# Substitutions in a minibinder against a Brevibacillus cupin domain protein

A leucine in a long loop near the target's C-terminus sat at the heart of the site, with charged residues on either side. The target was a cupin domain protein from Brevibacillus, and the binder was a helical miniprotein of 93 residues.

Target sequence: MKRFSFALTYGKNVTHYDSLHLIMSRIGKLPADTYMNCAYLSPQGKIGYHQATLPQLLLVLSGDGWVRTDTSDYVYVQSGDAVYWESGEWHETITESGMVSIILEATDLFRRISMLEYTEEGNSQT

Starting binder: SYKQAAAMYYKQVFNLVELIQEAREKGEPKEDEDDYAEQLIDTGEDLIDLRIKHNRIENAFKTIDQLLKVVPKDPAVKKLLIKILKKAIELNS

Predicted starting complex, target first:
Amino acid sequence: MKRFSFALTYGKNVTHYDSLHLIMSRIGKLPADTYMNCAYLSPQGKIGYHQATLPQLLLVLSGDGWVRTDTSDYVYVQSGDAVYWESGEWHETITESGMVSIILEATDLFRRISMLEYTEEGNSQT
Amino acid sequence: SYKQAAAMYYKQVFNLVELIQEAREKGEPKEDEDDYAEQLIDTGEDLIDLRIKHNRIENAFKTIDQLLKVVPKDPAVKKLLIKILKKAIELNS
């Protein structure tokens, strides 16, 4: 499981076409065969524990929740967070207060992601 | 924080350099290589701007070294180098 950010913090101001108060955050250049769905989780909802059949990207648009795998405990996610699972990873998504997300599935998804990956601070290259 | 943002930008620069190298080795479509290069220039600029803002001039030059590995002839590399040099001169005045 990998986590990425498309949050406002890492977005760019865009003034092209006389645009005003616009910040754009790049997400990816997706494969043509991408399956795309919107998931509406009401309060106390879940996407039940299951195995990814394709590489999968969860984009949290609003609300918050927690994600886990067979090898991780629950990790907090909120609006502007993305979660990537490899094909074959077991995963579950839960929410207390509700969440709206986009779910993307494709065979060649990982190398198409253009978001910054969450990582620990590095000493030598920061 | 600066350290968190710099680490995230650095990881993306590193990943894009590897993606470009892999695309060349495997003979991937030129359009895919060009997209990775565009992202690299964009992300590299953000990292350089962050490092300049925090007076990390040596680390800003190290970002140029990463760009030179895969896009040495891109006009943006010269522009970014000039931006770093202008800040270095300012700090020495």

That leucine was L116. The binder's first helix rested M8, Y9 and Q12 against it, while acidic residues in the following loop and second helix paired with the target's K12, R26, R111 and R112. Every structure and outcome here came from computation, and none was measured.

## 1. E28→K and E38→K

Together, E28→K and E38→K were predicted to be highly unfavorable for binding. The binder's E28, in a loop, had formed a salt bridge with target R111, and E38, in helix 2, with target R26. The mutant had no reliable docked position. Lysines facing arginines probably turned attraction into repulsion, though neither substitution could be blamed individually. The starting design stayed.

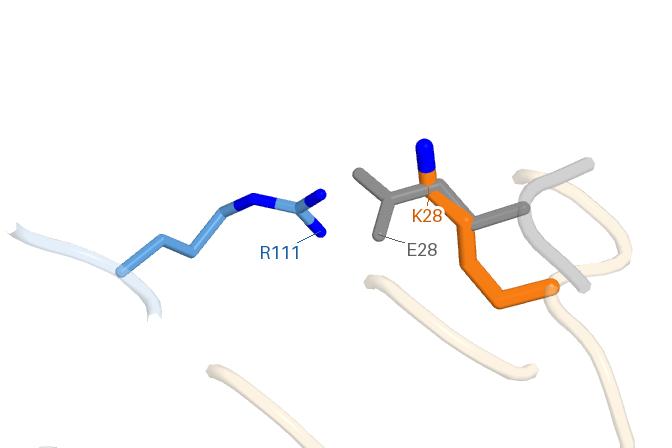
E28→K beside target R111, with the old side chain gray, the new one orange and target residues blue. Only one of the repeated predictions is pictured each time, with dashes for its possible hydrogen bonds; the description keeps to bonds found in a majority of the models.

## 2. R56→K and N59→K

In the R56→K, N59→K mutant, the modelled association was about as strong as in the starting design. Neither arginine nor lysine at loop position 56 held a steady target contact. In helix 3, N59 had grazed target T126, and K59 grazed S124 and Q125 instead. Little seemed at stake in either place, and neither substitution was kept.

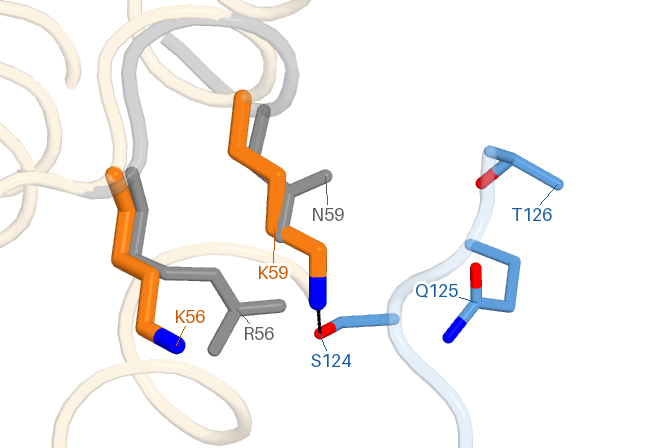
N59→K and R56→K with target S124, Q125 and T126.

## 3. Q4→K and Y10→W

Following Q4→K and Y10→W, the binder was expected to hold the target about as tightly as before. Both sat in helix 1. Q4 had hydrogen-bonded to target E121 and the T119 backbone, whereas K4 simply lay against Y118 and E121. Binder S1 also lost its hydrogen bond to E121. The larger W10 pressed on target Q125, which tyrosine had only brushed. Added packing may have offset the lost bonds, but the pair was not adopted.

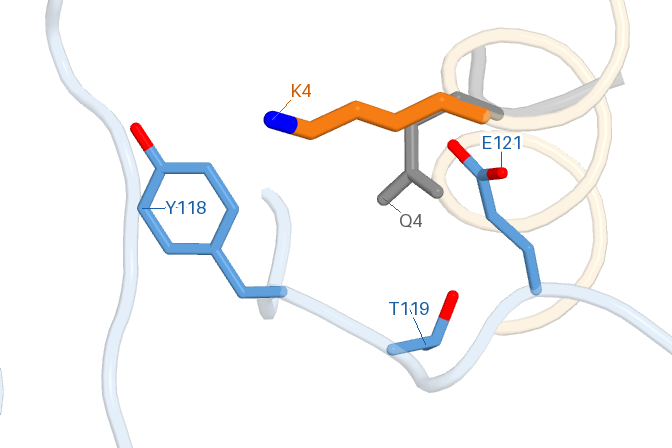
Q4→K with target Y118, T119 and E121.

## 4. Q39→E

The computed verdict on Q39→E was essentially unchanged binding. In helix 2, Q39 had rested against target R26 and S114. Glutamate gave up the R26 contact but hydrogen-bonded to S114, and binder D35 gained a salt bridge with target K29. These shifts brought no clear net benefit, so glutamine remained.

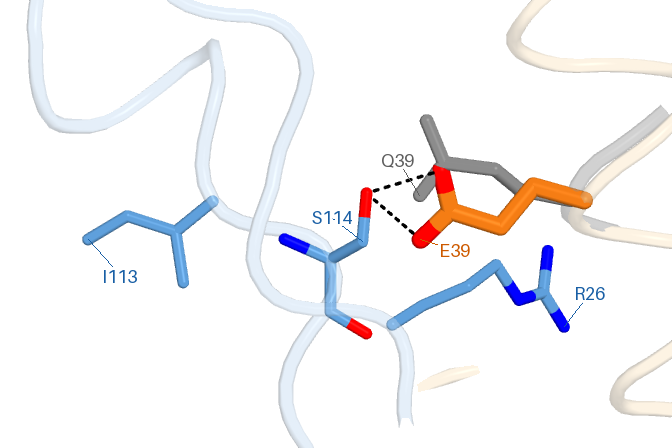
Q39→E with target R26, I113 and S114.

## 5. Q12→R

The Q12→R mutant was predicted to gain affinity. Glutamine at this helix 1 position had packed against target L116. Arginine kept that contact, added S114 and hydrogen-bonded to the I113 backbone. Its long stem and hydrogen-donating tip plausibly let it cover the leucine while reaching the main chain.

Elsewhere, binder K3 settled against target T126, Q39 left R26, and Q4 and R51 lost hydrogen bonds to the target backbone. The mutant became the best design so far.

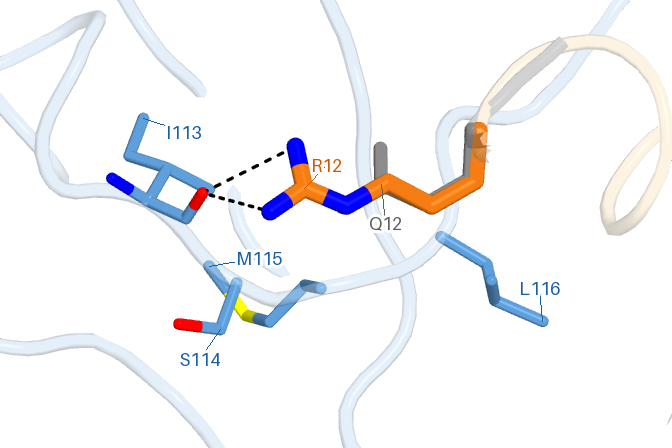
Q12→R with target I113, S114, M115 and L116.

## 6. L19→E

The prediction suggested that L19→E left affinity far lower. L19, in helix 1, had made only glancing contact with target R111, yet the mutant found no dependable binding arrangement. That contact did not explain the loss, especially since glutamate might have paired with arginine. Perhaps the leucine supported the binder's own fold. It was retained.

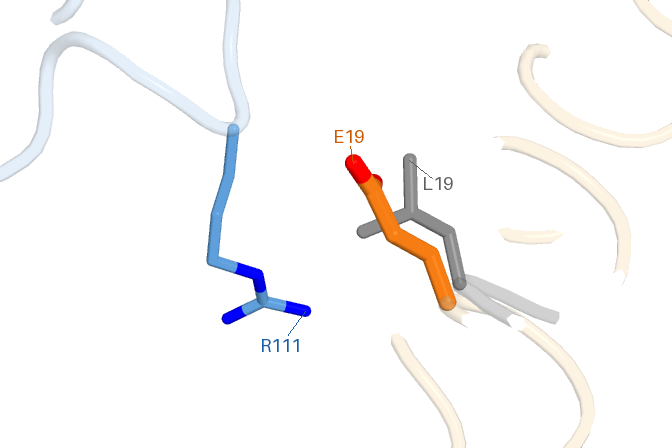
L19→E near target R111, with the mutant overlaid on the earlier design's pose.

## 7. R12→I

R12→I was strongly unfavorable for modelled binding. The binder's arginine had lain along target S114 and L116 and bonded to the I113 backbone; with isoleucine, no convincing complex emerged. A short, branched side chain with no polar tip probably could not span this stretch, even though it might seem a natural partner for leucine. R12 stayed.

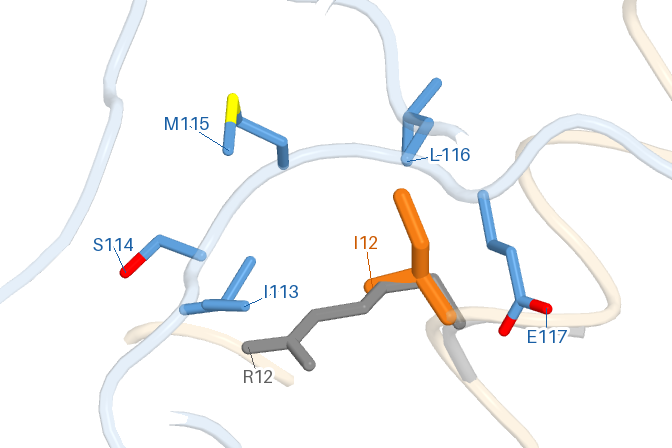
R12→I with target residues I113 to E117, with the mutant overlaid on the earlier design's pose.

## 8. Y9→Q and E28→K

In the Y9→Q, E28→K mutant, the predicted association was much weaker than in the best design so far. Binder Y9, in helix 1, had packed against target Y10 and L116, and E28 had paired with target R111. The mutant could not be placed with confidence. Losing the aromatic ring, reversing the charge, or both could have been responsible. The pair was discarded.

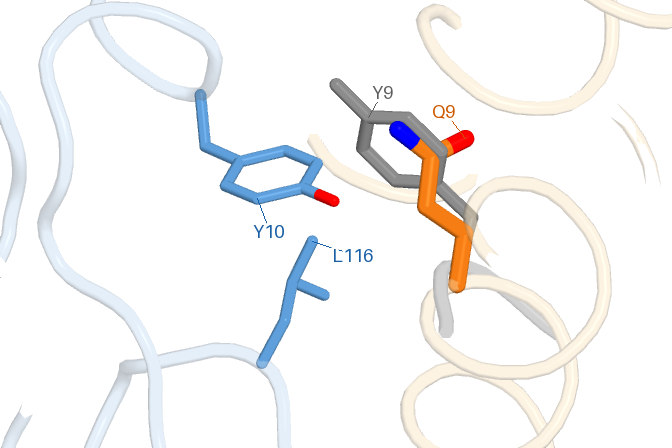
Y9→Q with target Y10 and L116.

## 9. K3→Y and N59→Y

After K3→Y and N59→Y, the binder was expected to attach about as tightly as the best design so far. K3, early in helix 1, had leaned on target T126, while Y3 only skimmed S124. N59 had by now been touching T126 and hydrogen-bonding to its backbone; Y59 lost the bond but lay against Q125 and T126. The target's tail appeared to accept different partners, and neither tyrosine was carried forward.

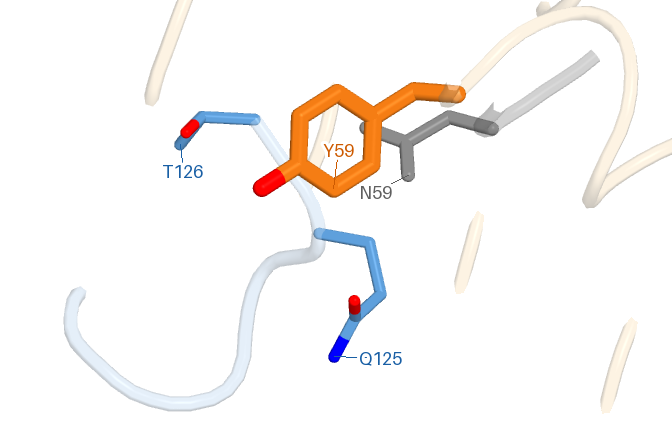
N59→Y with target Q125 and T126.

## 10. A5→P and Y10→W

The modelled verdict on A5→P with Y10→W was improved binding. At position 5 in helix 1, proline brushed target Y10 just as alanine had. Binder Y10 had been packing against target Q125, but W10 scarcely reached it, and binder K3 lost its contact with T126.

The contacts did not account for the gain. Proline can be accommodated near the start of a helix and may have altered its shape, but neither substitution was tested alone. Both entered the best design so far.

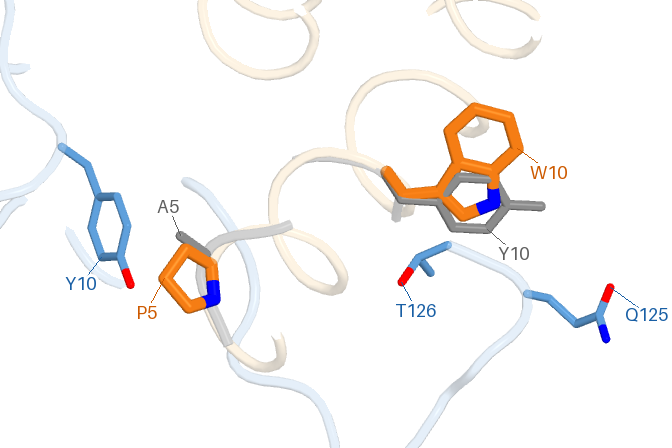
Y10→W and A5→P with target Y10, Q125 and T126.

## 11. Y36→W and D46→S

The Y36→W, D46→S mutant gained predicted affinity. Both positions lay in helix 2. Y36 had hydrogen-bonded to the backbone of target R111, whereas tryptophan packed against that residue. S46 made no lasting target contact, giving up the salt bridge between D46 and target K12. A broad aromatic ring suits an arginine neighbor and may have outweighed the lost polar contacts, although the two effects were not separated. This became the best design so far.

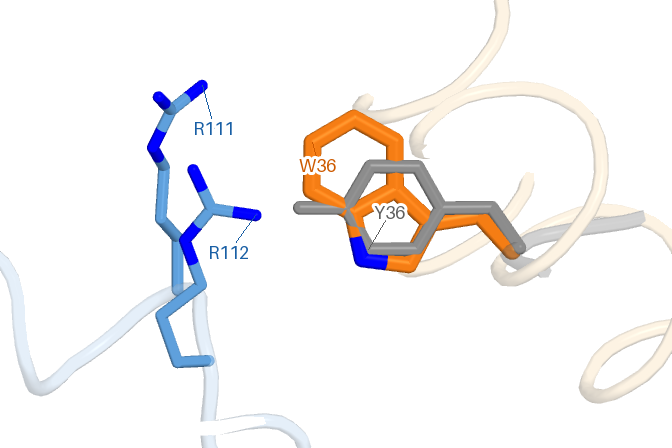
Y36→W with target R111 and R112.

## 12. M8→K and E45→L

It appeared from the model that M8→K with E45→L left affinity far lower. Binder M8, in helix 1, had nestled among target Y10, L116, E117 and Y118, while E45, in helix 2, had formed a salt bridge with target K12. The mutant had no well-defined place on the target. Putting a charge into a largely hydrophobic patch was a plausible cause, but so was losing the ion pair. Neither substitution was kept.

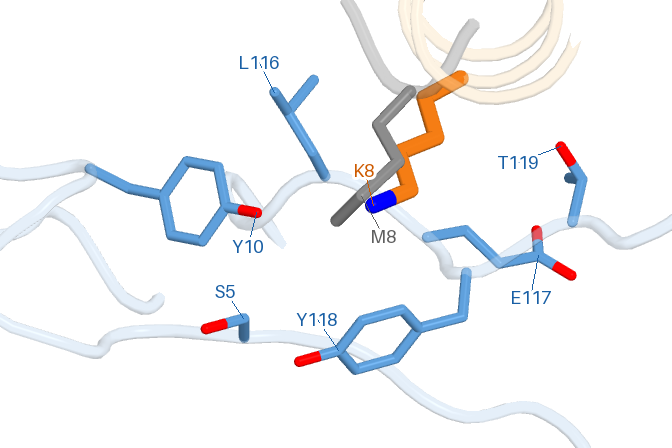
M8→K with target S5, Y10, L116, E117, Y118 and T119.

## 13. E38→D and R56→K

E38→D with R56→K was roughly neutral for computed binding. Aspartate kept the negative charge but, being shorter, only just reached target R26, and the salt bridge at position 38 disappeared. K56 lost arginine's faint contact with target T126. This salt bridge therefore seemed dispensable, and the best design so far stood.

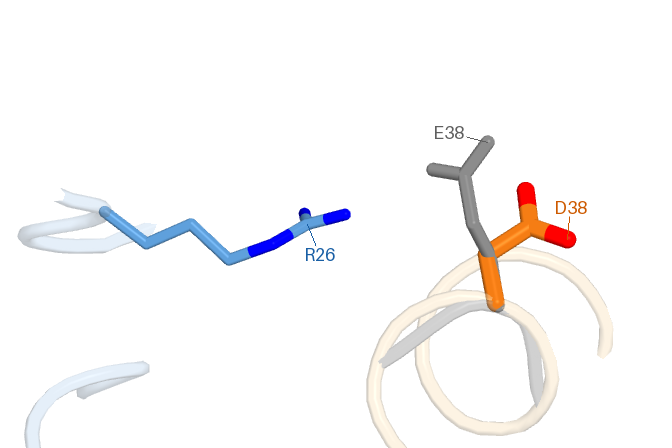
E38→D with target R26.

## 14. E28→M

In the E28→M mutant, the predicted association was about as strong as in the best design so far. Methionine replaced the salt bridge to target R111 with a marginal touch. Removing the charge was thus tolerated, which suggested that any harm from K28 in mutants 1 and 8 came from repulsion more than from the missing bridge. E28 remained.

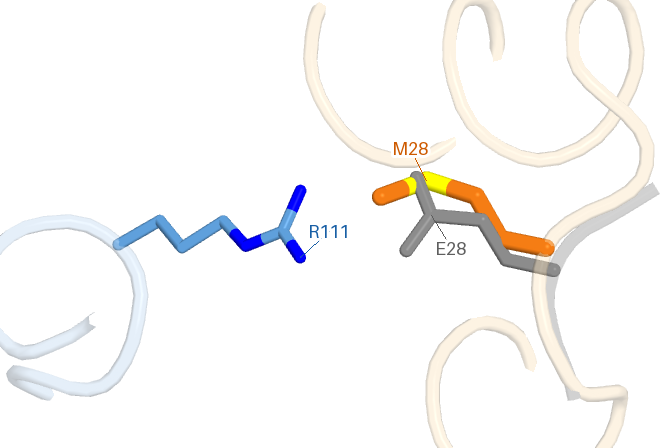
E28→M with target R111.

## 15. R12→Y

Following R12→Y, the binder was expected to hold the target less tightly. Tyrosine still covered target S114 and L116, but the hydrogen bond to the I113 backbone vanished, as did one between binder Q39 and target S114. Glutamine, isoleucine and tyrosine had all fared worse than arginine here, suggesting that the position rewarded packing combined with a bond to the backbone. Arginine was retained.

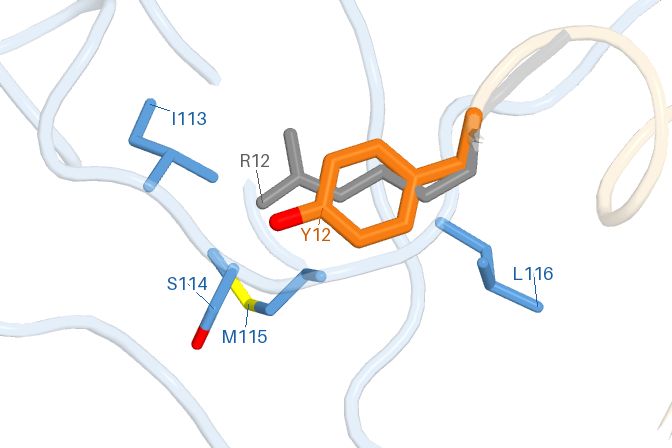
R12→Y with target I113, S114, M115 and L116.

## 16. A7→V and K11→R

The predicted verdict on A7→V with K11→R was reduced binding. In helix 1, A7 had lightly touched target T119, E120 and T126, while the bulkier valine packed against S124. R11 reproduced the contacts of K11, pairing with target E117, resting on T119 and lying near the like-charged K2. The contacts offered no clear explanation, and both substitutions were dropped.

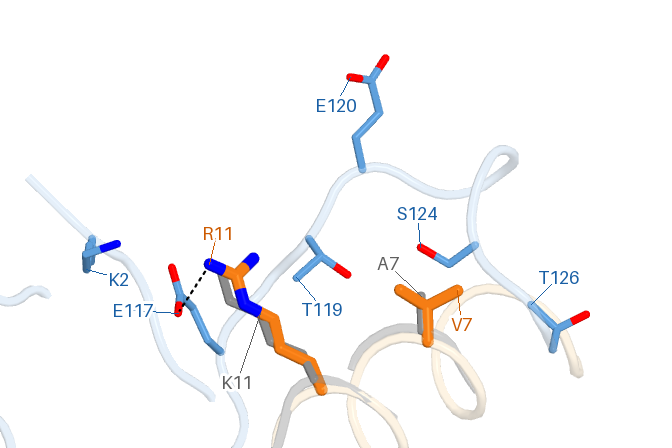
K11→R and A7→V with target K2, E117, T119, E120, S124 and T126.

## What the target wanted

The best design overall came from mutant 11 and carried A5→P, Y10→W, Q12→R, Y36→W and D46→S. It was predicted to bind far better than the starting design, with a confidently modelled interface.

Final binder: SYKQPAAMYWKRVFNLVELIQEAREKGEPKEDEDDWAEQLIDTGESLIDLRIKHNRIENAFKTIDQLLKVVPKDPAVKKLLIKILKKAIELNS

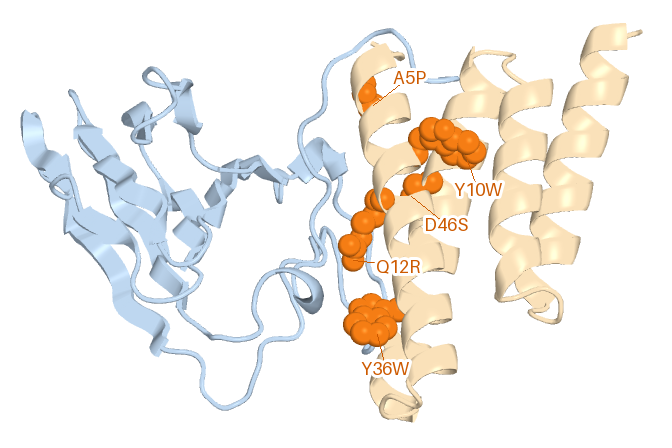
The whole final complex, with the target pale blue, the binder pale orange and side chains that differ from the start as orange spheres.

The predictions favored a first helix covering the target's L116 region, with hydrophobic M8 and aromatic Y9 also meeting target Y10, and K11 pairing with target E117. The clearest preference was for arginine at binder position 12, where it packed and reached the target's I113 backbone. P5 with W10, and W36 with S46, were favored as pairs, with W36 resting on target R111.

The favored designs also presented an acidic face, in which binder E28, E31, D32, E38, D42 and E45 met target R111, K29, R112, R26 and K12. Individual salt bridges at positions 28 and 38 appeared expendable, and contacts with the target's tail could vary.

The predictions argued against isoleucine or tyrosine at binder position 12 and glutamate at 19. They also disfavored K28 combined with K38 or Q9, K8 with L45, and V7 with R11, although the responsible member of each pair remained unresolved.